The target is a conserved domain protein from Streptococcus.

Target sequence, possibly a single domain: MSQDLLVLAQQFSEEDKAILAAIEQRLVFQVFDSQAALALGALLVEEAVAFGEEPAIRMERLSDGAAIFQYIGNSGGERNIGFAERKMAAVRSTGYSSLYSLALLGDNPQFLDLEATLPVAGAIPIRVDGAMVAILGISGLHHGNDHRLLMVALSKYLGVDLPEYEGLII

Starting minibinder sequence: SKKEELAKKIIEAYEENKDTKSADELVELIREVFREVDPDGEIDPSVKSLLSIYIILNENEDTPKQFSYILDTL

Predicted starting complex, target first:
Amino acid sequence: MSQDLLVLAQQFSEEDKAILAAIEQRLVFQVFDSQAALALGALLVEEAVAFGEEPAIRMERLSDGAAIFQYIGNSGGERNIGFAERKMAAVRSTGYSSLYSLALLGDNPQFLDLEATLPVAGAIPIRVDGAMVAILGISGLHHGNDHRLLMVALSKYLGVDLPEYEGLII
Amino acid sequence: SKKEELAKKIIEAYEENKDTKSADELVELIREVFREVDPDGEIDPSVKSLLSIYIILNENEDTPKQFSYILDTL
């Protein structure tokens, strides 16, 4: 798996990285408490139905490491939560989304511990006033929909337009 | 075409073996299909890497549809 991720990390263009960086800059929360986590989680589940998907969803608060939201779709299981947690570990290590972390790994192969993390689409930092206060992770979707579901749900939740990303999504 | 032959053989190998083989064994079976169908390595190595990642992760248990998508777009 690590070698395959290193091969795939080379597939991101400078334009791809610029778009992913621009998305990161637009994902700004004004507040993120337990009620916000519940509301965002409910929106993710609603949008998953529209996608025809059954995701596993997890949100962790950084101050104490608590899971403040978790949902496992009807076809999902503990394995999918485990993948979400490993994607979230990449976010915790880098401070960037798990997909953007993969793109940056292409510039520096020592950027991440690939035994401890999983830098693939599905996890993002939740930032309030520039500080990462929580991490959101999802798993179990098809054809790059881990990224696409996040973009639709976050765009609606935050009321912002996000740049279209048409590059590699793992 | 070569990509169509790859997709068909990969899906067959996966479906026949997914319930009895480990993820690592399935990845090796897919690599064997590539050696048979694409012995000269004309297909980009990233395609094998992407298929391998999907097999290992197996996030949604619907991996064969993703094989066809990957091969058709890459």
């Amino acid at each position: 798996m690590s070698q395959d991720l290193l091969v795939l990390a080379q597939q991101f263009s400078e334009e791809d990285k610029a778009i992913l960086a621009a998305i990161e800059q637009r994902l700004v929360f004004q507040v993120f408490d337990s009620q916000a986590a519940l509301a965002l989680g409910a929106l993710l589940v609603e949008e998953a139905v529209a996608f025809g998907e059954e995701p596993a969803i997890r949100m962790e608060r950084l101050s104490d490491g608590a899971a403040i939201f978790q949902y496992i779709g009807n076809s999902g299981g503990e394995r999918n939560i485990g993948f979400a947690e490993r994607k979230m570990a990449a976010v915790r290590s880098t401070g960037y989304s798990s997909l953007y972390s993969l793109a940056l790994l292409g510039d520096n192969p020592q950027f991440l511990d690939l035994e401890a993390t999983l830098p693939v689409a599905g996890a993002i930092p939740i930032r309030v006033d520039g500080a990462m206060v929580a991490i959101l992770g999802i798993s179990g979707l098809h054809h790059g929909n881990d990224h696409r579901l996040l973009m639709v749900a976050l765009s609606k939740y935050l009321g912002v337009d996000l740049p279209e990303y048409e590059g590699l999504i793992i | 075409s070569k990509k169509e032959e790859l997709a068909k053989k990969i899906i067959e190998a996966y479906e026949e073996n997914k319930d009895t083989k480990s993820a690592d064994e399935l990845v090796e079976l897919i690599r064997e299909v590539f050696r048979e169908v694409d012995p000269d390595g004309e297909i980009d190595p990233s395609v094998k890497s992407l298929l391998s990642i999907y097999i290992i992760l197996n996030e949604n248990e619907d991996t064969p549809k993703q094989f066809s998508y990957i091969l058709d777009t890459l």

None of these binders has been made or assayed, and all structures and effects on binding are predictions.

The first trial, Ser52Lys, is predicted to strengthen binding. Ser52, in binder helix 3, only grazes target Asp4, whereas the longer, positively charged lysine lies against it and forms a salt bridge. The binder also shifts, giving up some helix 3 contacts and engaging helix 1: its Lys3 hydrogen-bonds to target Gln11, its Glu4 pairs with target Arg148, and its Lys8 rests on target His143. The benefit may come from the salt bridge, the new placement or both. This design becomes the baseline.

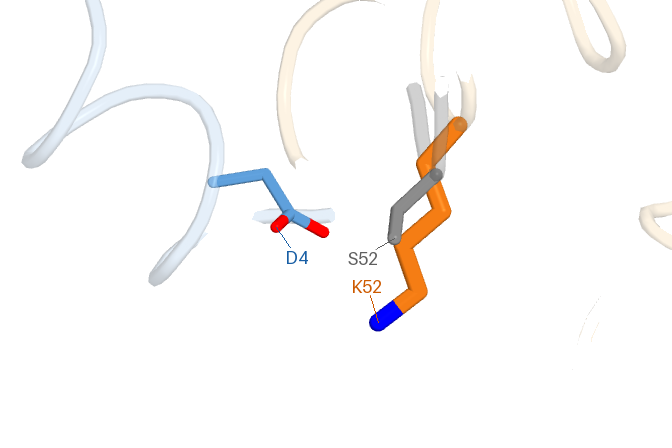
Ser52Lys beside target Asp4, with the old side chain in gray, the new one in orange and the target in blue. The close-ups each come from a single predicted structure, whose polar contacts are dashed; some don't hold up in repeat predictions, and the text doesn't count them.

With Ile53Tyr, the modelled interaction gets weaker. The helix 3 isoleucine sits among target Met1, Asp4, Leu5 and Ile170. Tyrosine adds a hydrogen bond to the Met1 backbone but loses Ile170, and binder Ser49 parts from target Val7. This largely nonpolar patch may accommodate a compact aliphatic group more easily than a bulky ring.

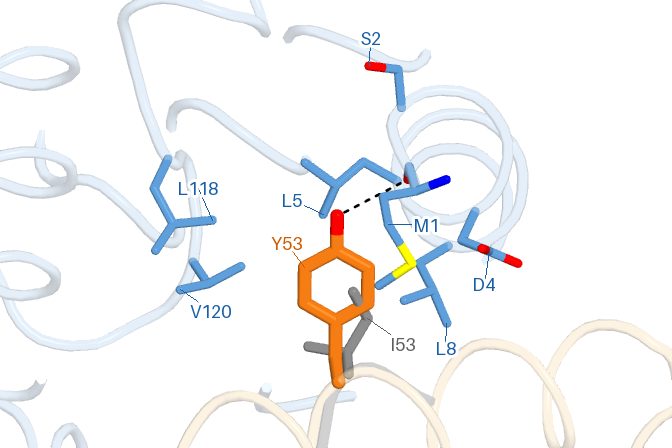
Ile53Tyr among target residues including Met1, Asp4, Leu5 and Leu8.

Lys8Arg+Ile11Phe+Lys52Phe+Asp62Leu is predicted to bind worse than the baseline. Both mutated helix 1 positions let go of target His143. Phe52 still touches target Asp4 but cannot pair with its charge, and Leu62 in helix 4 forfeits a salt bridge to target Arg79. The binder shifts as well. Lost charge pairing is a plausible cause, although no single mutation can be blamed.

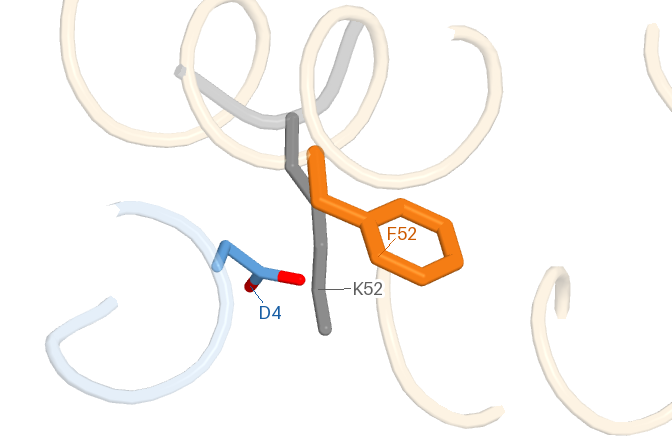
Lys52Phe next to target Asp4.

For Ser46Asp, in helix 3, the predicted effect is negative. Aspartate keeps the serine's contact with target Gln11 and adds a hydrogen bond. Nearby, binder Leu50 gains target Leu8, while binder Ser49 and Ile53 lose target Val7 and Met1, respectively. The new bond perhaps fails to repay the disturbed packing.

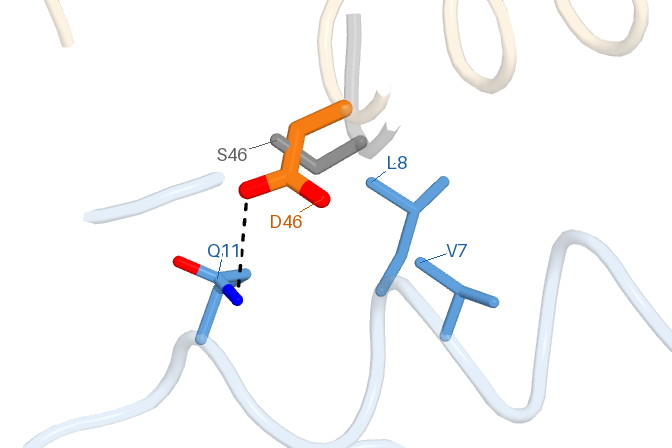
Ser46Asp with target Val7, Leu8 and Gln11.

The combination Lys8Arg+Asn58Gly+Glu59Lys+Glu61Asp is predicted to weaken binding. At the end of binder helix 3, Asn58 lies against target His142 and hydrogen-bonds to the His143 backbone; glycine does neither. Binder position 8 also leaves His143, and position 61 loses its backbone hydrogen bond to target Arg79. In the shifted complex, the new loop lysine reaches target Leu141, but the fresh contacts apparently do not offset the combined losses.

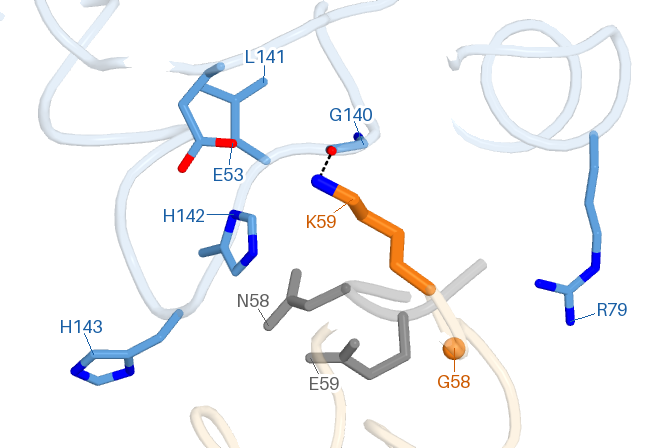
Glu59Lys+Asn58Gly near target Arg79 and the stretch from Gly140 to His143.

Lys3His+Lys52Asn+Leu57Tyr+Glu61Trp is predicted to be severely damaging. In the baseline, these binder positions meet target Gln11, Asp4, Phe83 and Arg79, respectively. The mutant cannot be placed reliably on the target, so there are no new contacts from which to explain the result.

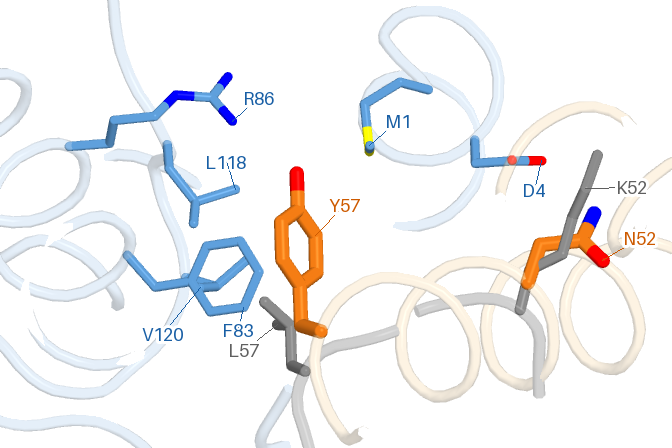
Leu57Tyr+Lys52Asn with target residues including Met1, Asp4, Phe83 and Leu118.

Tyr54Phe makes the modelled interaction weaker. The helix 3 tyrosine rests against target His143 and Ile170 and hydrogen-bonds to the backbone of target Ile169. Phenylalanine, which lacks only the hydroxyl, keeps no lasting contact, and the binder moves, losing the helix 1 contacts acquired with Ser52Lys. This suggests that a hydrogen-bond donor at position 54 helps hold the binder in place.

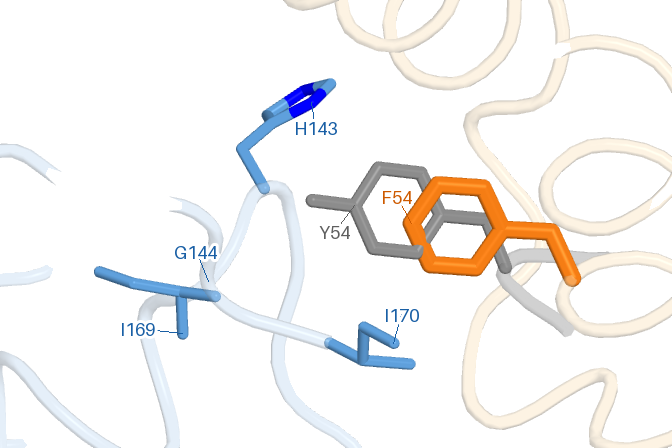
Tyr54Phe beside target His143, Gly144, Ile169 and Ile170.

The predicted effect of Tyr54Asn+Ile56Asp+Asn58Ser+Glu59Thr is strongly negative. Binder Asn54, probably too short, keeps none of the tyrosine's contacts. Asp56 loses the isoleucine's contact with target Phe83, and Ser58 gives up target His142 and His143. Although Thr59 gains target Arg79, Asn80 and Phe83, the binder shifts and sheds helix 1 contacts. The individual contributions cannot be separated.

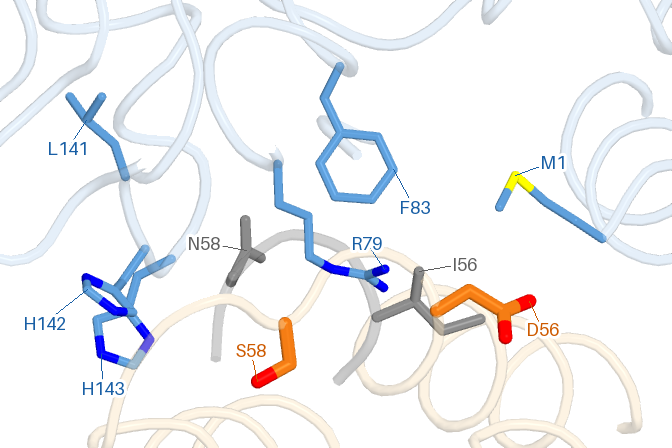
Ile56Asp+Asn58Ser with target Met1, Arg79, Phe83 and Leu141 to His143.

On its own, Asn58Glu is predicted to be damaging. Glutamate merely brushes target Arg79, abandoning the asparagine's hold on target His142 and the His143 backbone, and helix 1 again loses contacts as the binder moves. Glycine, serine and glutamate all fail to keep that hold, which points to a need for the asparagine's particular length and hydrogen-bonding amide.

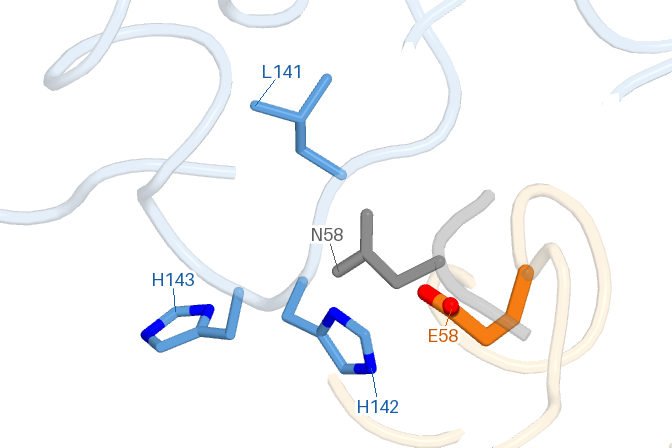
Asn58Glu alongside target Leu141, His142 and His143.

With Pro45Leu+Leu57Arg+Glu59Gln+Glu61Tyr, the design is predicted to bind far worse. Binder Pro45 and Glu59 have little contact in the baseline, whereas Leu57 leans on target Phe83 and the Glu61 backbone bonds to target Arg79. No dependable arrangement emerges for the mutant complex, leaving the cause uncertain. Both trials that replace Leu57 end this way, but both also put an aromatic residue at position 61.

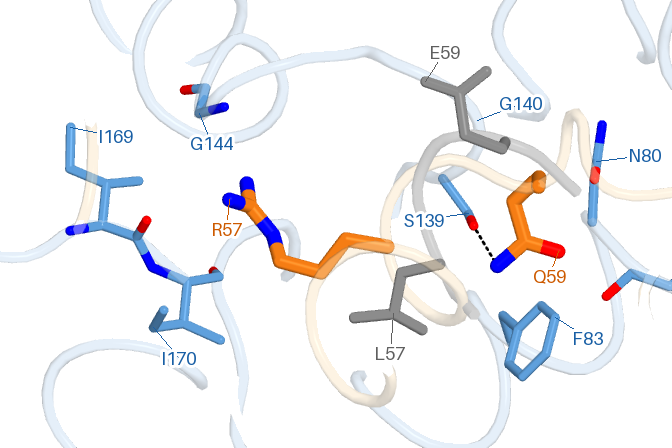
Leu57Arg+Glu59Gln with target residues including Arg79, Asn80, Phe83 and Gly140.

Glu4Ile, in helix 1, is predicted to weaken binding. It exchanges a salt bridge with target Arg148 for packing against target Gly167 and Leu168. With no other contact changing, a polar interaction seems to be worth more here than added hydrophobic surface.

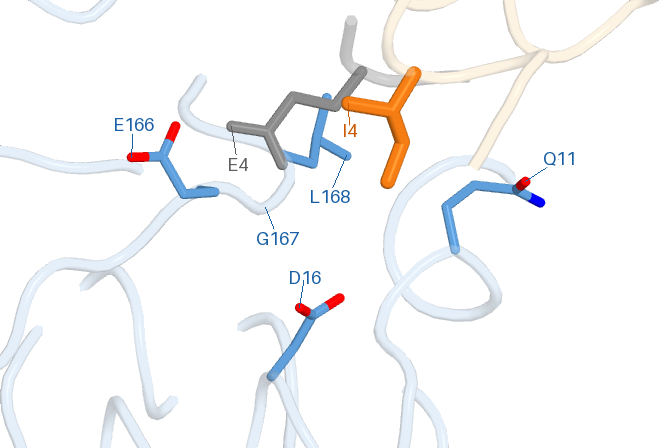
Glu4Ile near target Glu166, Gly167 and Leu168, with the old binder superimposed on the new pose.

The modelled interaction also gets weaker with Asp62Trp. The helix 4 aspartate forms a salt bridge with target Arg79, while the large, neutral tryptophan settles against target His142. The binder repositions, gaining contacts through residues 58 to 60 but losing those of Lys3, Glu4 and Lys8. Either the missing charge or the displacement could account for the result.

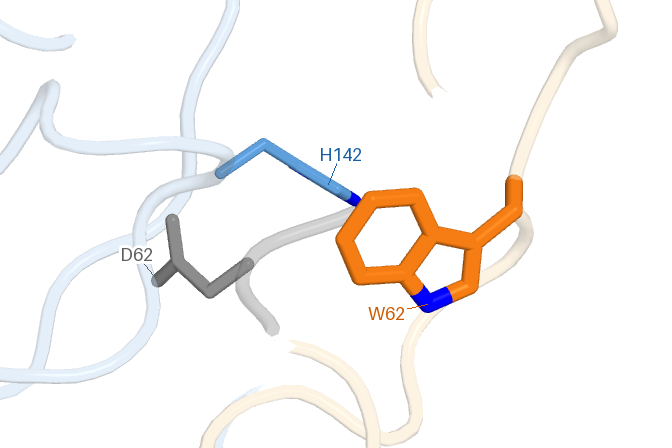
Asp62Trp beside target His142, with the old binder overlaid on the new pose.

Ile53Val is predicted to be tolerated, leaving binding about the same. Valine retains target Ile170 and trades target Met1, Asp4 and Leu5 for Leu8. Taken with the tyrosine result, this suggests that modest size and aliphatic character matter more than the exact neighbours. The baseline still carries only Ser52Lys.

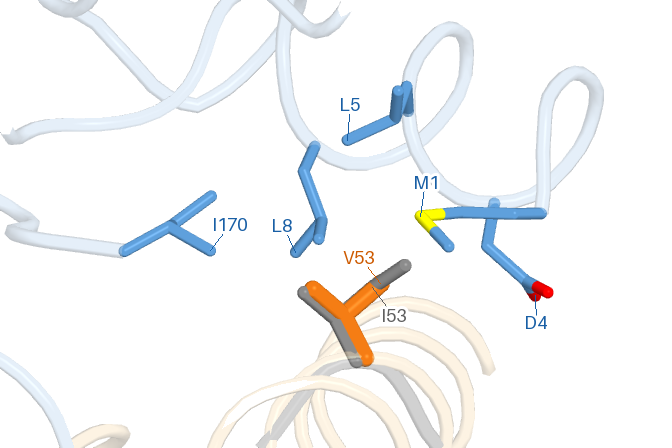
Ile53Val among target Met1, Asp4, Leu5, Leu8 and Ile170.

Ile56Glu, in helix 3, is predicted to be advantageous. Glutamate preserves the contact with target Met1 and the backbone hydrogen bond to target Arg79, but loses target Phe83, and binder Lys52 no longer forms its salt bridge with target Asp4. These contacts do not explain the gain, though an acidic group with enough reach may profit from the positive charge of Arg79. The mutation joins Ser52Lys in the baseline.

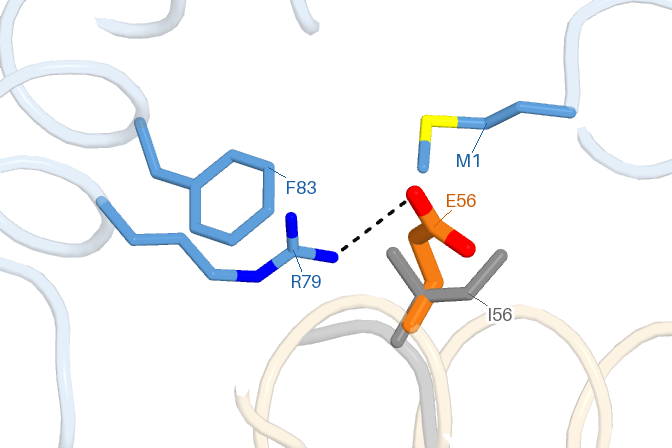
Ile56Glu with target Met1, Arg79 and Phe83.

Against this baseline, Ser46Val+Tyr54Arg+Pro64Ala+Gln66Glu makes the modelled interaction stronger. Binder Val46 touches target Gln11 as serine does. Arg54 loses target Ile170 but keeps target His143 and the hydrogen bond to the Ile169 backbone, consistent with a need for a long donor. Positions 64 and 66, in helix 4, have no persistent contact before or after. Elsewhere, binder Glu4 gains target Leu168 and the Ile169 backbone, binder Glu61 forms a salt bridge with target Arg79, and binder Lys8 no longer lies near the like charge of target Arg148. No mutation can be credited alone, and all four are carried forward.

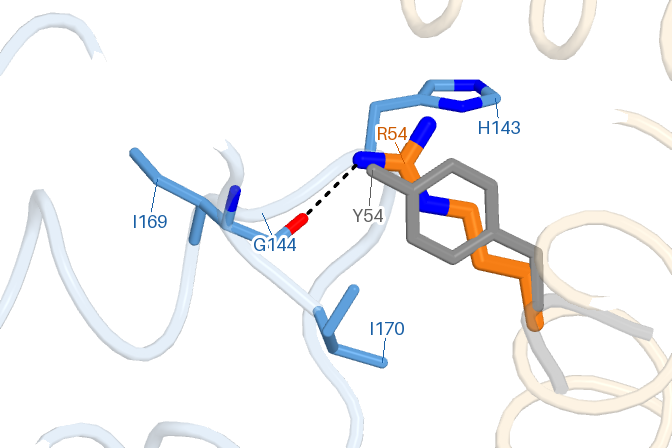
Tyr54Arg beside target His143, Gly144, Ile169 and Ile170.

The best design overall is Ser46Val+Ser52Lys+Tyr54Arg+Ile56Glu+Pro64Ala+Gln66Glu. It is predicted to bind far better than the starting design, and its interface is modelled with confidence.

Final sequence: SKKEELAKKIIEAYEENKDTKSADELVELIREVFREVDPDGEIDPVVKSLLKIRIELNENEDTAKEFSYILDTL

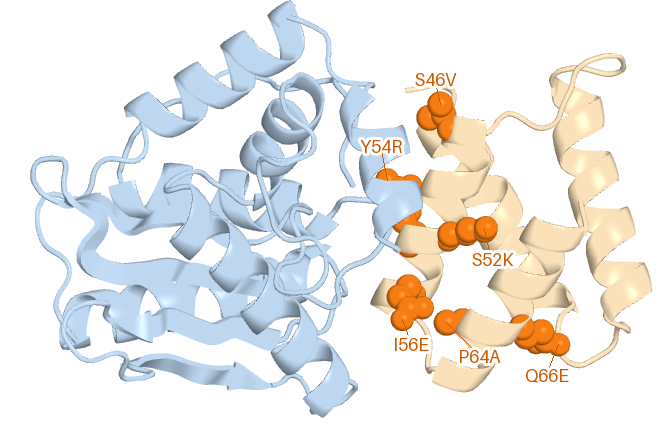
The whole final complex, with the target in pale blue, the binder in pale orange and side chains that differ from the start as orange spheres.

The predictions favor an interface carried by binder helix 3. Facing the target's N-terminal region and Ile170, it presents Ser49 and Lys52 to target Asp4, with leucine at position 50 and isoleucine or valine at 53 for nonpolar packing. Further along, binder Leu57 covers target Phe83. Hydrogen bonds to the target's loop backbones also appear important: a long donor such as tyrosine or arginine at binder position 54 reaches target Ile169, and asparagine at 58 holds the target loop from Leu141 to His143.

Acidic residues are favored around target Arg79, which forms salt bridges with binder Glu56 and Glu61 in the final model. Helix 1 adds support, with Glu4 bonding to the target's Ile169 backbone and Lys8 and Ile11 resting on target His143. The predictions argue against tyrosine at binder position 53, aspartate at 46, removing the donor at 54, replacing Asn58, and exchanging the acids at 4 or 62 for hydrophobic groups. More tentatively, they also disfavor replacing Leu57 while making position 61 aromatic.